# A nanobody interface on 4-hydroxybenzoyl-CoA thioesterase

The surface covered by the binder is made mostly of β-strands and adjoining loops, with hydrophobic and charged side chains lying close together. It belongs to a bacterial 4-hydroxybenzoyl-CoA thioesterase, and the binder is a nanobody. All structures and binding effects described here are computed, not measured.

Target sequence: MKIVHHANYVRYLELARVAWMDEHDRPYRAYVAEGLHFATIRVEVDYRRSAAFDDVLEIATWMEWVRGASLRMSYAIHREGEVLAVAATEHAMVDESGRPRRIPKDRRDALATRALSRRQGA

Starting nanobody: QVQLVESGGGLVQPGGSLRLSCAASRSISDVAYMGWYRQAPGKERESVASHIINSPTYYADSVKGRFTISRDNAKNTVYLQMNSLKPEDTAVYYCTTIDRRTYETSWGQGTQVTVSS

Co-folded model of the target and the binder:
Amino acid sequence: MKIVHHANYVRYLELARVAWMDEHDRPYRAYVAEGLHFATIRVEVDYRRSAAFDDVLEIATWMEWVRGASLRMSYAIHREGEVLAVAATEHAMVDESGRPRRIPKDRRDALATRALSRRQGA
Amino acid sequence: QVQLVESGGGLVQPGGSLRLSCAASRSISDVAYMGWYRQAPGKERESVASHIINSPTYYADSVKGRFTISRDNAKNTVYLQMNSLKPEDTAVYYCTTIDRRTYETSWGQGTQVTVSS
Repeated sequence: MKIVHHANYVRYLELARVAWMDEHDRPYRAYVAEGLHFATIRVEVDYRRSAAFDDVLEIATWMEWVRGASLRMSYAIHREGEVLAVAATEHAMVDESGRPRRIPKDRRDALATRALSRRQGA
Repeated sequence: QVQLVESGGGLVQPGGSLRLSCAASRSISDVAYMGWYRQAPGKERESVASHIINSPTYYADSVKGRFTISRDNAKNTVYLQMNSLKPEDTAVYYCTTIDRRTYETSWGQGTQVTVSS
């Protein structure tokens, strides 16, 4: 994914996750139509080098693991072969009232085939 | 704590070839980044070739078509094949990796490449 730098990296991570899910899972709006959302519960960013305003950044995105109700995404933000930041986010599935929900089984199973590390459920 | 050791540098005539190796003390199958930088005397260190997880391989414009990065995960080794070498390629070449779980960056000590007639 490519993006022109105008904001902090945390906003870019959300865009990259949604794009990743559109490509490898299903459109995020399909979860919303079922009354489901991925709530962000953890964000990690390791900044290595600054980016200049208007830099075109690339974001490599992958799923680390998926569990019954949560998943972890990882990111590398880079420009011209140089890593500017590495990051991760963790998300829990919730309904419209914020109650915890399991990720639908067919989606968990499909996502698990994409994850780089299969984690045992806790 | 990943140790990276470069080898394969040396003196070569213009138009010649060299293959650099970077032996890692641990598995490289799970890195977020692996790549080669170079630094010529009086110059800034520059990225030459790299592989970032789930991204196309990067090559600097000055080396495209002449250099190829590759790896052998079974040997925990990253390679840089350098063909059609030019005097401008003279530099110390460094291997570097970023662990995708710990974010730890590792650098080798460097190997000198000198292209001279």

Numbering is sequential along each chain and follows no antibody scheme. Each mutant is built on and compared with the reference, meaning the best design so far.

## Around target Val83 and Gly81

The first mutant has lysine in place of Tyr33, a CDR1 residue that rests against target Val83. The change is predicted to diminish binding sharply. No reliable pose emerges, perhaps because a flexible, charged side chain replaces a ring suited to covering valine.

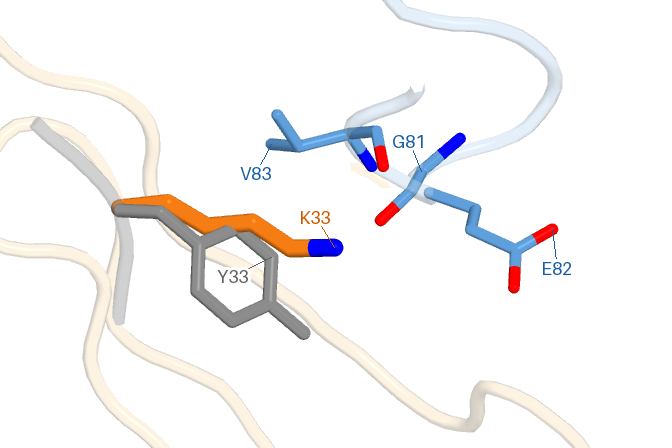
Lysine in place of Tyr33, overlaid on the earlier pose near target Gly81 and Val83, with the old side chain gray, the new orange and target residues blue. Here and below, any dashes link polar atoms that lie close in one sampled model; some don't hold up in repeat predictions, and the text doesn't count them.

Valine in place of Ile98 shortens a CDR3 side chain that touches target Arg48 and Val83. The calculation strongly disfavors it and cannot place the nanobody with confidence. Both residues are branched and hydrophobic, so the extra reach of isoleucine probably matters.

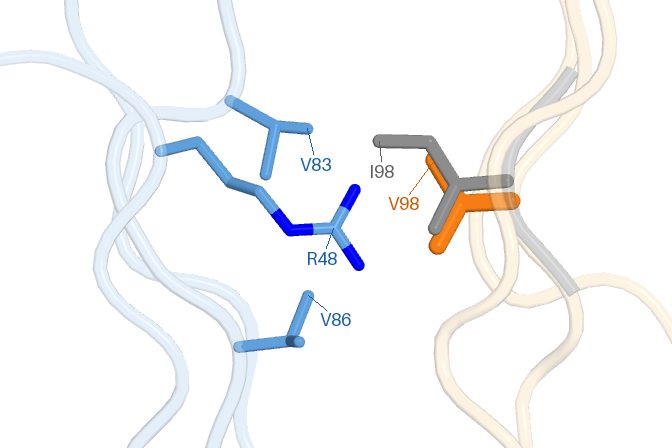
Valine in place of Ile98, with target Arg48, Val83 and Val86.

Another mutant combines histidine in place of Tyr33, glutamine in place of Tyr58 and phenylalanine in place of Tyr103. Tyr33 meets target Val83, while Tyr58 lies on target Glu80 and Gly81. Tyr103 hydrogen-bonds to target Glu44 and also contacts Asp46, Arg48 and Val86. By the model, this mutant is far less likely to bind. Its pose is uncertain, and no single change can be blamed.

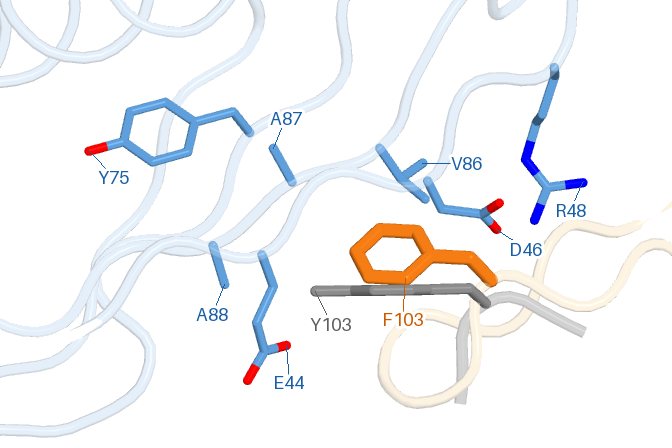
Phenylalanine in place of Tyr103, overlaid on the earlier pose near target Glu44, Asp46 and Val86.

Histidine in place of Tyr33, beside target Val83, is then paired with valine in place of Ser50, which hydrogen-bonds to the backbone of target Gly81. The pair is strongly disfavored by the calculation, again without a dependable pose. Valine lacks a hydroxyl and histidine is smaller and more polar than tyrosine, so either could contribute.

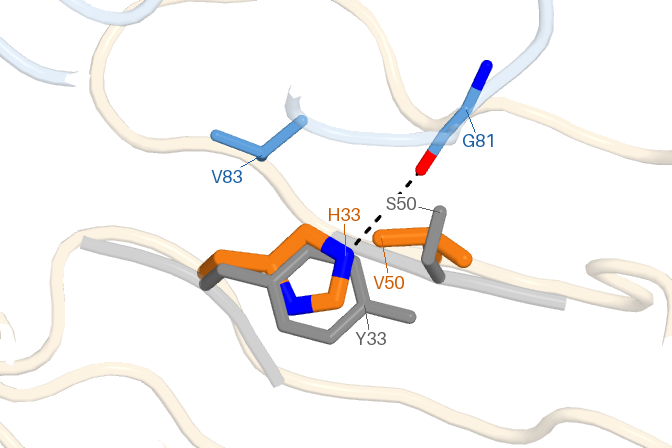
Histidine in place of Tyr33 and valine in place of Ser50, with target Gly81 and Val83.

## CDR3 and the target's Arg48 loop

Glutamate in place of Thr105 puts a negative charge where threonine hydrogen-bonds to target Arg48. This is predicted to boost binding, and the mutant becomes the reference. Glu105 forms a salt bridge with target Arg49, suggesting that an acid complements this basic loop. Elsewhere, framework Tyr37 gains a hydrogen bond and packing with target Glu82, while binder Ile98 loses touch with target Arg48.

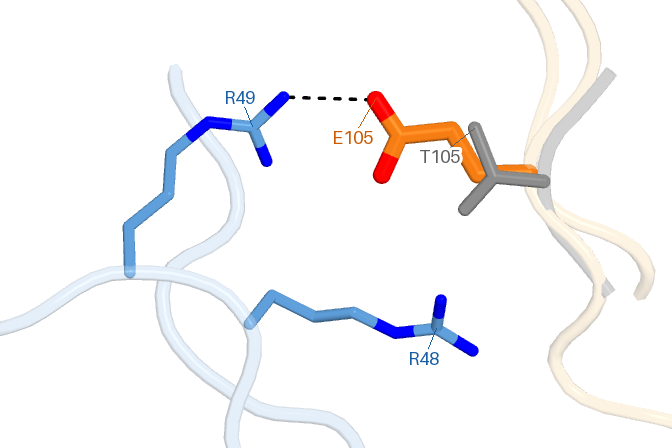
Glutamate in place of Thr105, with target Arg48 and Arg49.

The next mutant carries phenylalanine in place of Ser29, threonine in place of Ser55 and phenylalanine in place of Tyr103. Ser29 has no persistent partner, Ser55 hydrogen-bonds to target His78, and Tyr103 reaches target Glu44, Asp46, Arg48 and Val86. The calculation favors the combination, and all three changes are carried forward. Phe29 makes no lasting contact, and Thr55 rests on target Ala60. Phe103 gives up target Glu44 and Asp46, keeps its backbone hydrogen bond to Arg48, and covers Val86, Ala87 and Ala88. That nonpolar stretch plausibly suits a ring without a hydroxyl, though the contributions cannot be separated.

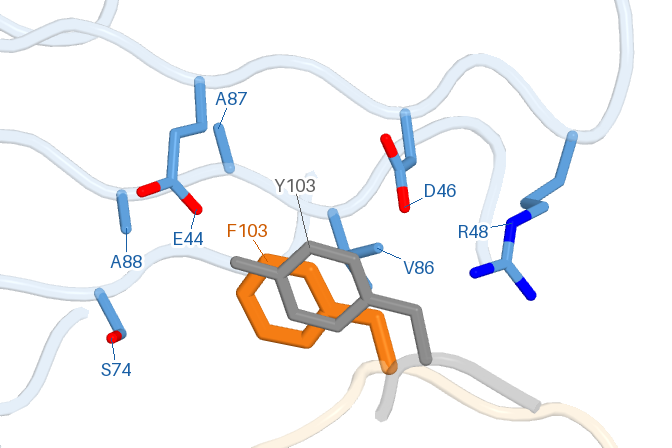
Phenylalanine in place of Tyr103, with target Glu44, Val86, Ala87 and Ala88.

Serine in place of Arg101 and glycine in place of Glu105 alter the charges of CDR3. In the reference, Arg101 pairs with target Glu64 and hydrogen-bonds to Ser117, while Glu105 now bridges target Arg48 and Arg49. The mutant is much less likely to bind, by the model. Ser101 has no stable partner and Gly105 only grazes target Arg48. The pose shifts, breaking the hydrogen bonds from binder Tyr37 and Asn54 to target Glu82 and Thr61, respectively. The salt bridges may help hold the nanobody in register.

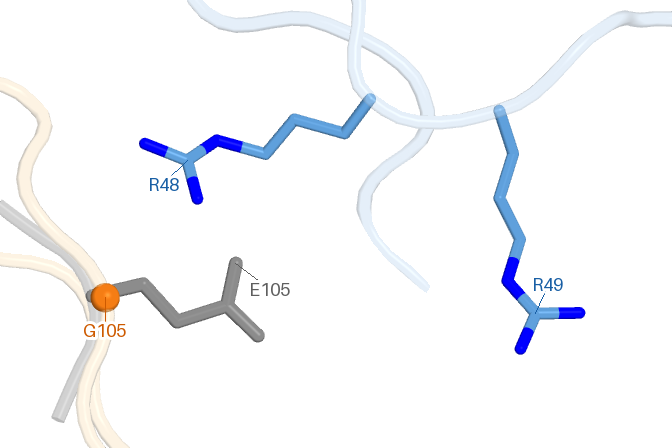
Glycine in place of Glu105, with target Arg48 and Arg49.

## From target Trp62 to His78

Tryptophan in place of Tyr33, over target Val83, comes with phenylalanine in place of Arg100. This arginine lies against target Trp62 and Leu116, forms a salt bridge with Glu64 and hydrogen-bonds to Ser117. Together the changes are predicted to diminish binding greatly. The nanobody adopts another pose, with Trp33 on target Gly98, Arg99 and Pro100, and Phe100 on target Ile41, Ala92 and Pro100. Added bulk, lost charge or both may make the original site a poor fit.

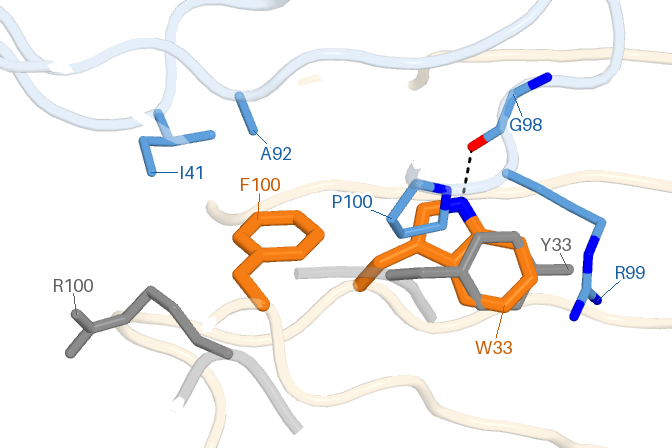
Phenylalanine in place of Arg100 and tryptophan in place of Tyr33, with the old binder overlaid on the new pose near target Ile41, Arg99 and Pro100.

A conservative set has leucine in place of Ile53, lysine in place of Arg101 and tyrosine in place of Phe103. Ile53 touches target Trp62, Arg101 engages target Glu64 and Ser117, and Phe103 covers target Val86 through Ala88. The calculation disfavors this mutant by a wide margin. Leu53 meets target Trp62 and Leu116, but Lys101 merely brushes target Gln120, and Tyr103 trades target Ala87 and Ala88 for Asp46. Positive charge alone seems unable to preserve the arginine's contacts, although its share of the loss is unknown.

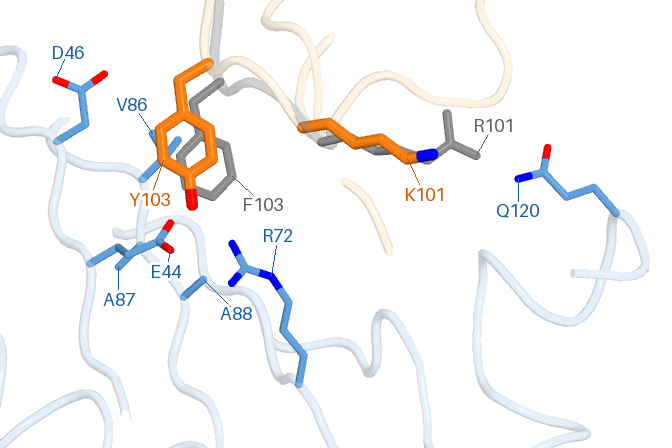
Tyrosine in place of Phe103 and lysine in place of Arg101, with target Asp46, Val86 and Gln120.

Phenylalanine in place of Val31 accompanies leucine in place of Ile52. Val31 has no consistent contact, whereas Ile52, in CDR2, sits against target His78 and Val83. By the model, the mutant is more likely to bind, and it becomes the reference. Phe31 also lacks a steady partner, and Leu52 lies on target Ala60, Ala76 and His78. The backbone of target Gly81 now hydrogen-bonds to binder Tyr33 and framework Ser47 instead of Ser50. Leucine's branching may fit better over the small alanines, but an indirect effect of Phe31 remains possible.

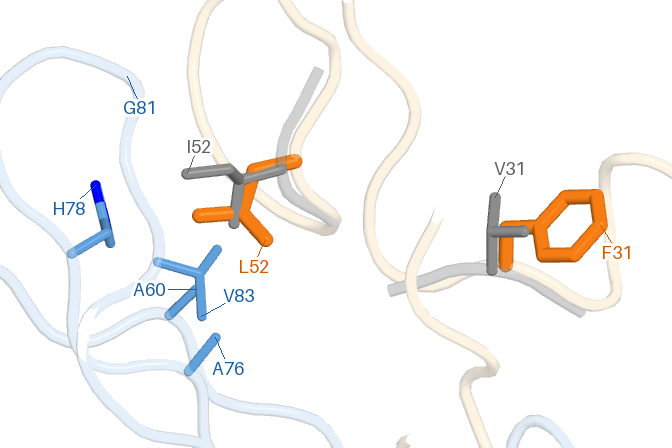
Leucine in place of Ile52 and phenylalanine in place of Val31, with target Ala60, Ala76 and His78.

Within CDR3, isoleucine in place of Arg100 joins valine in place of Arg101 and tyrosine in place of Phe103. Both arginines engage target Glu64 and Ser117, and Phe103 covers target Ser74 and Val86 through Ala88. These changes are predicted to diminish binding steeply. The pose is different, with Ile100 on target Pro100, Val101 on target Arg67, and Tyr103 on target Ala69 and Pro100 through Arg102. Removing the basic partners of target Glu64 may release the loop from its site.

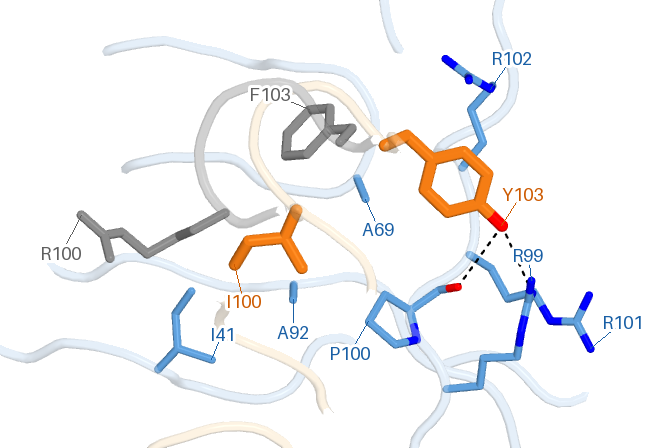
Tyrosine in place of Phe103 and isoleucine in place of Arg100, with the old binder overlaid on the new pose near target Ala69 and Pro100.

## The target's Glu80 loop and Trp62 strand

Serine in place of Tyr58 is combined with methionine in place of Ile98. Tyr58 covers target Glu80 and Gly81 and hydrogen-bonds to the Glu80 backbone, while Ile98 touches target Val83. The mutant is heavily disfavored by the calculation. Ser58 scarcely reaches the loop, and Met98 moves to target Val86. Binder Tyr37 loses target Glu82, and binder Ser47 loses its hydrogen bond to target Gly81, suggesting a looser hold on the whole loop.

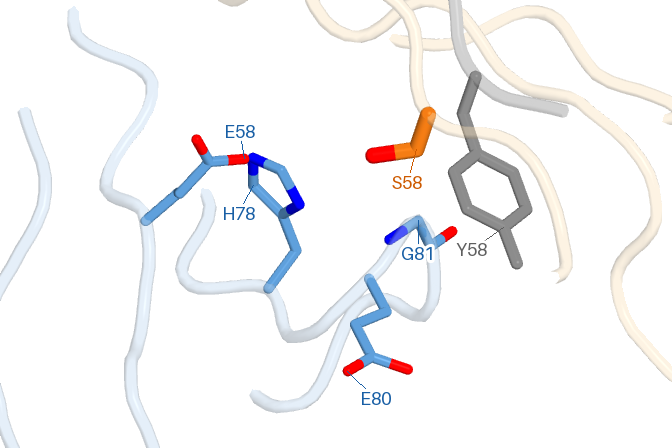
Serine in place of Tyr58, with target His78, Glu80 and Gly81.

Aspartate in place of Ala32 alters a small CDR1 residue lying against target Trp62. The model finds this mutant far less likely to bind. Asp32 still touches the tryptophan, but binder Arg100 no longer does, and binder Arg101 loses target Glu64 and Ser117. Binder Phe103 gains contact with target Asp46. A carboxylate is probably costly to bury here and may divert the arginines.

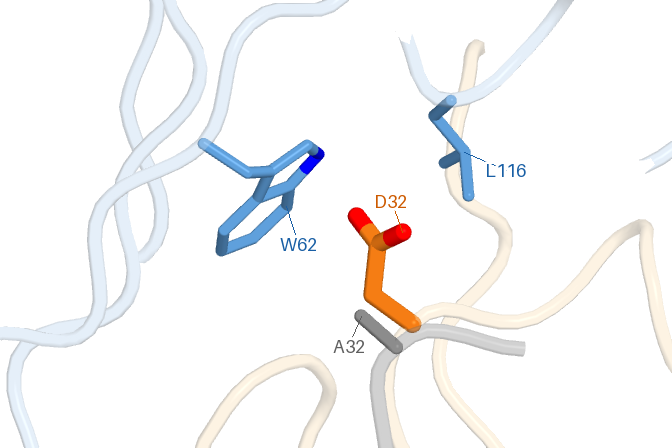
Aspartate in place of Ala32, with target Trp62 and Leu116.

Isoleucine in place of Arg100 now appears alone, at a position contacting target Trp62, Glu64, Leu116 and Ser117. It is predicted to diminish binding severely, and no trustworthy pose results. Hydrophobic bulk apparently cannot replace a long side chain that combines packing with charge pairing and hydrogen bonding.

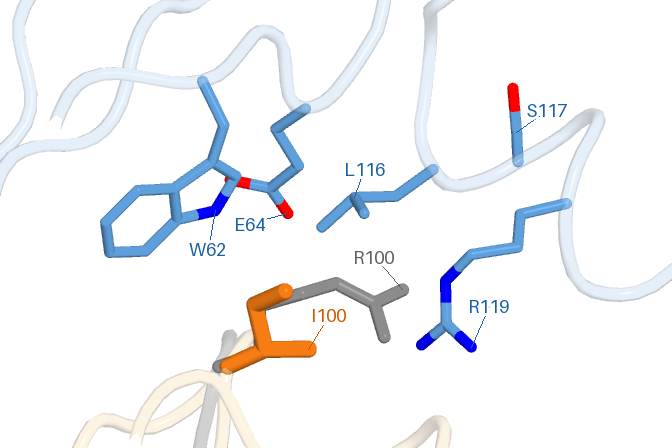
Isoleucine in place of Arg100, with target Trp62, Glu64, Leu116 and Ser117.

Another mutant has aspartate in place of Tyr33, leucine in place of Tyr58 and isoleucine in place of Phe103. The tyrosines hydrogen-bond to the target backbone at Gly81 and Glu80, respectively, and Phe103 covers the patch around target Val86. The calculation strongly disfavors the set and leaves the pose unresolved. Losing the flat rings and the hydroxyls is a plausible cause, with no change singled out.

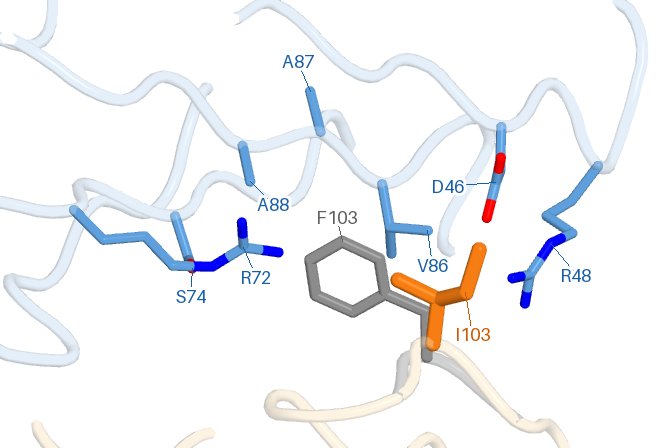
Isoleucine in place of Phe103, overlaid on the earlier pose near target Ser74, Val86 and Ala88.

Phenylalanine in place of Thr55 is paired with histidine in place of Tyr58. Thr55 touches target Ala60, and Tyr58 holds target Glu80 and Gly81. This mutant is less likely to bind, by the model. Phe55 spreads over target Glu58, Ile59, Ala60 and His78, while His58 stays on the loop without the backbone hydrogen bond. Binder Ser47, Arg101 and Phe103 also shed contacts. The broader packing seemingly fails to offset these losses.

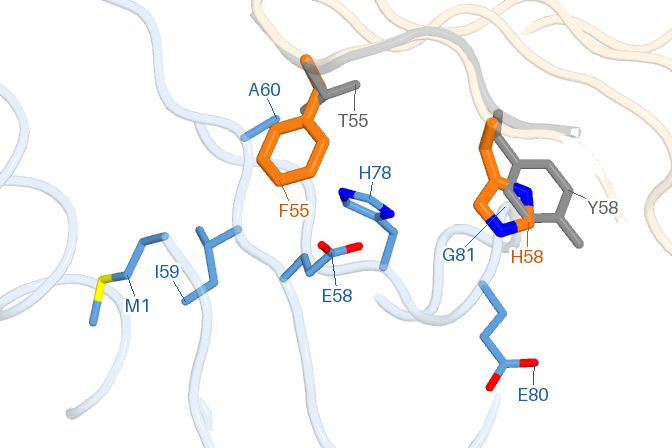
Phenylalanine in place of Thr55 and histidine in place of Tyr58, with target Ala60, His78, Glu80 and Gly81.

## The whole interface

The best design is the last reference, which the calculation favors far above the starting nanobody. Its retained changes are Phe29, Phe31, Leu52, Thr55, Phe103 and Glu105.

Final nanobody: QVQLVESGGGLVQPGGSLRLSCAASRSIFDFAYMGWYRQAPGKERESVASHLINTPTYYADSVKGRFTISRDNAKNTVYLQMNSLKPEDTAVYYCTTIDRRTFEESWGQGTQVTVSS

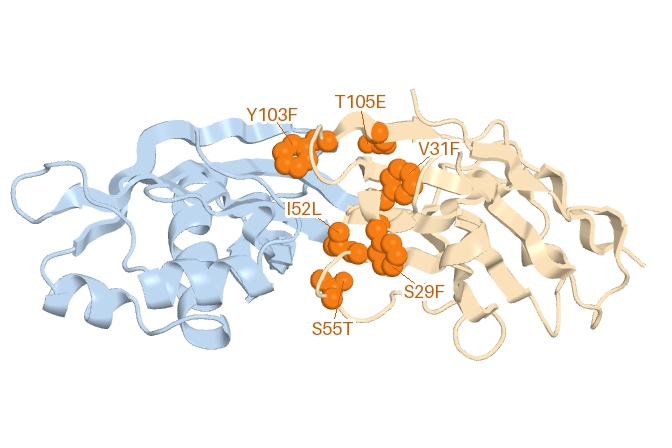
The final complex, with the target pale blue, the binder pale orange and the side chains that differ from the start as orange spheres.

The predictions favor a CDR3 with complementary charges: glutamate at 105 for target Arg48 and Arg49, and arginines at 100 and 101 for target Glu64 and Ser117. They also favor closely fitted nonpolar residues: alanine at 32 against target Trp62, leucine at 52 over target Ala60 and Ala76, isoleucine at 98 on target Val83, and phenylalanine at 103 along target Val86 through Ala88. Binder tyrosines at 33 and 58, supported by framework Tyr37 and Ser47, provide packing and hydrogen bonds from target Glu80 to Val83. The evidence is most direct at binder positions 32, 33, 98, 100 and 105, each of which is changed alone.

By the model, the choices to avoid are an acid at 32, lysine at 33, a shorter side chain at 98 and a hydrophobic replacement at 100. Combinations that remove the CDR3 salt bridges or replace binder Tyr33 or Tyr58 are also disfavored, even when they create new contacts.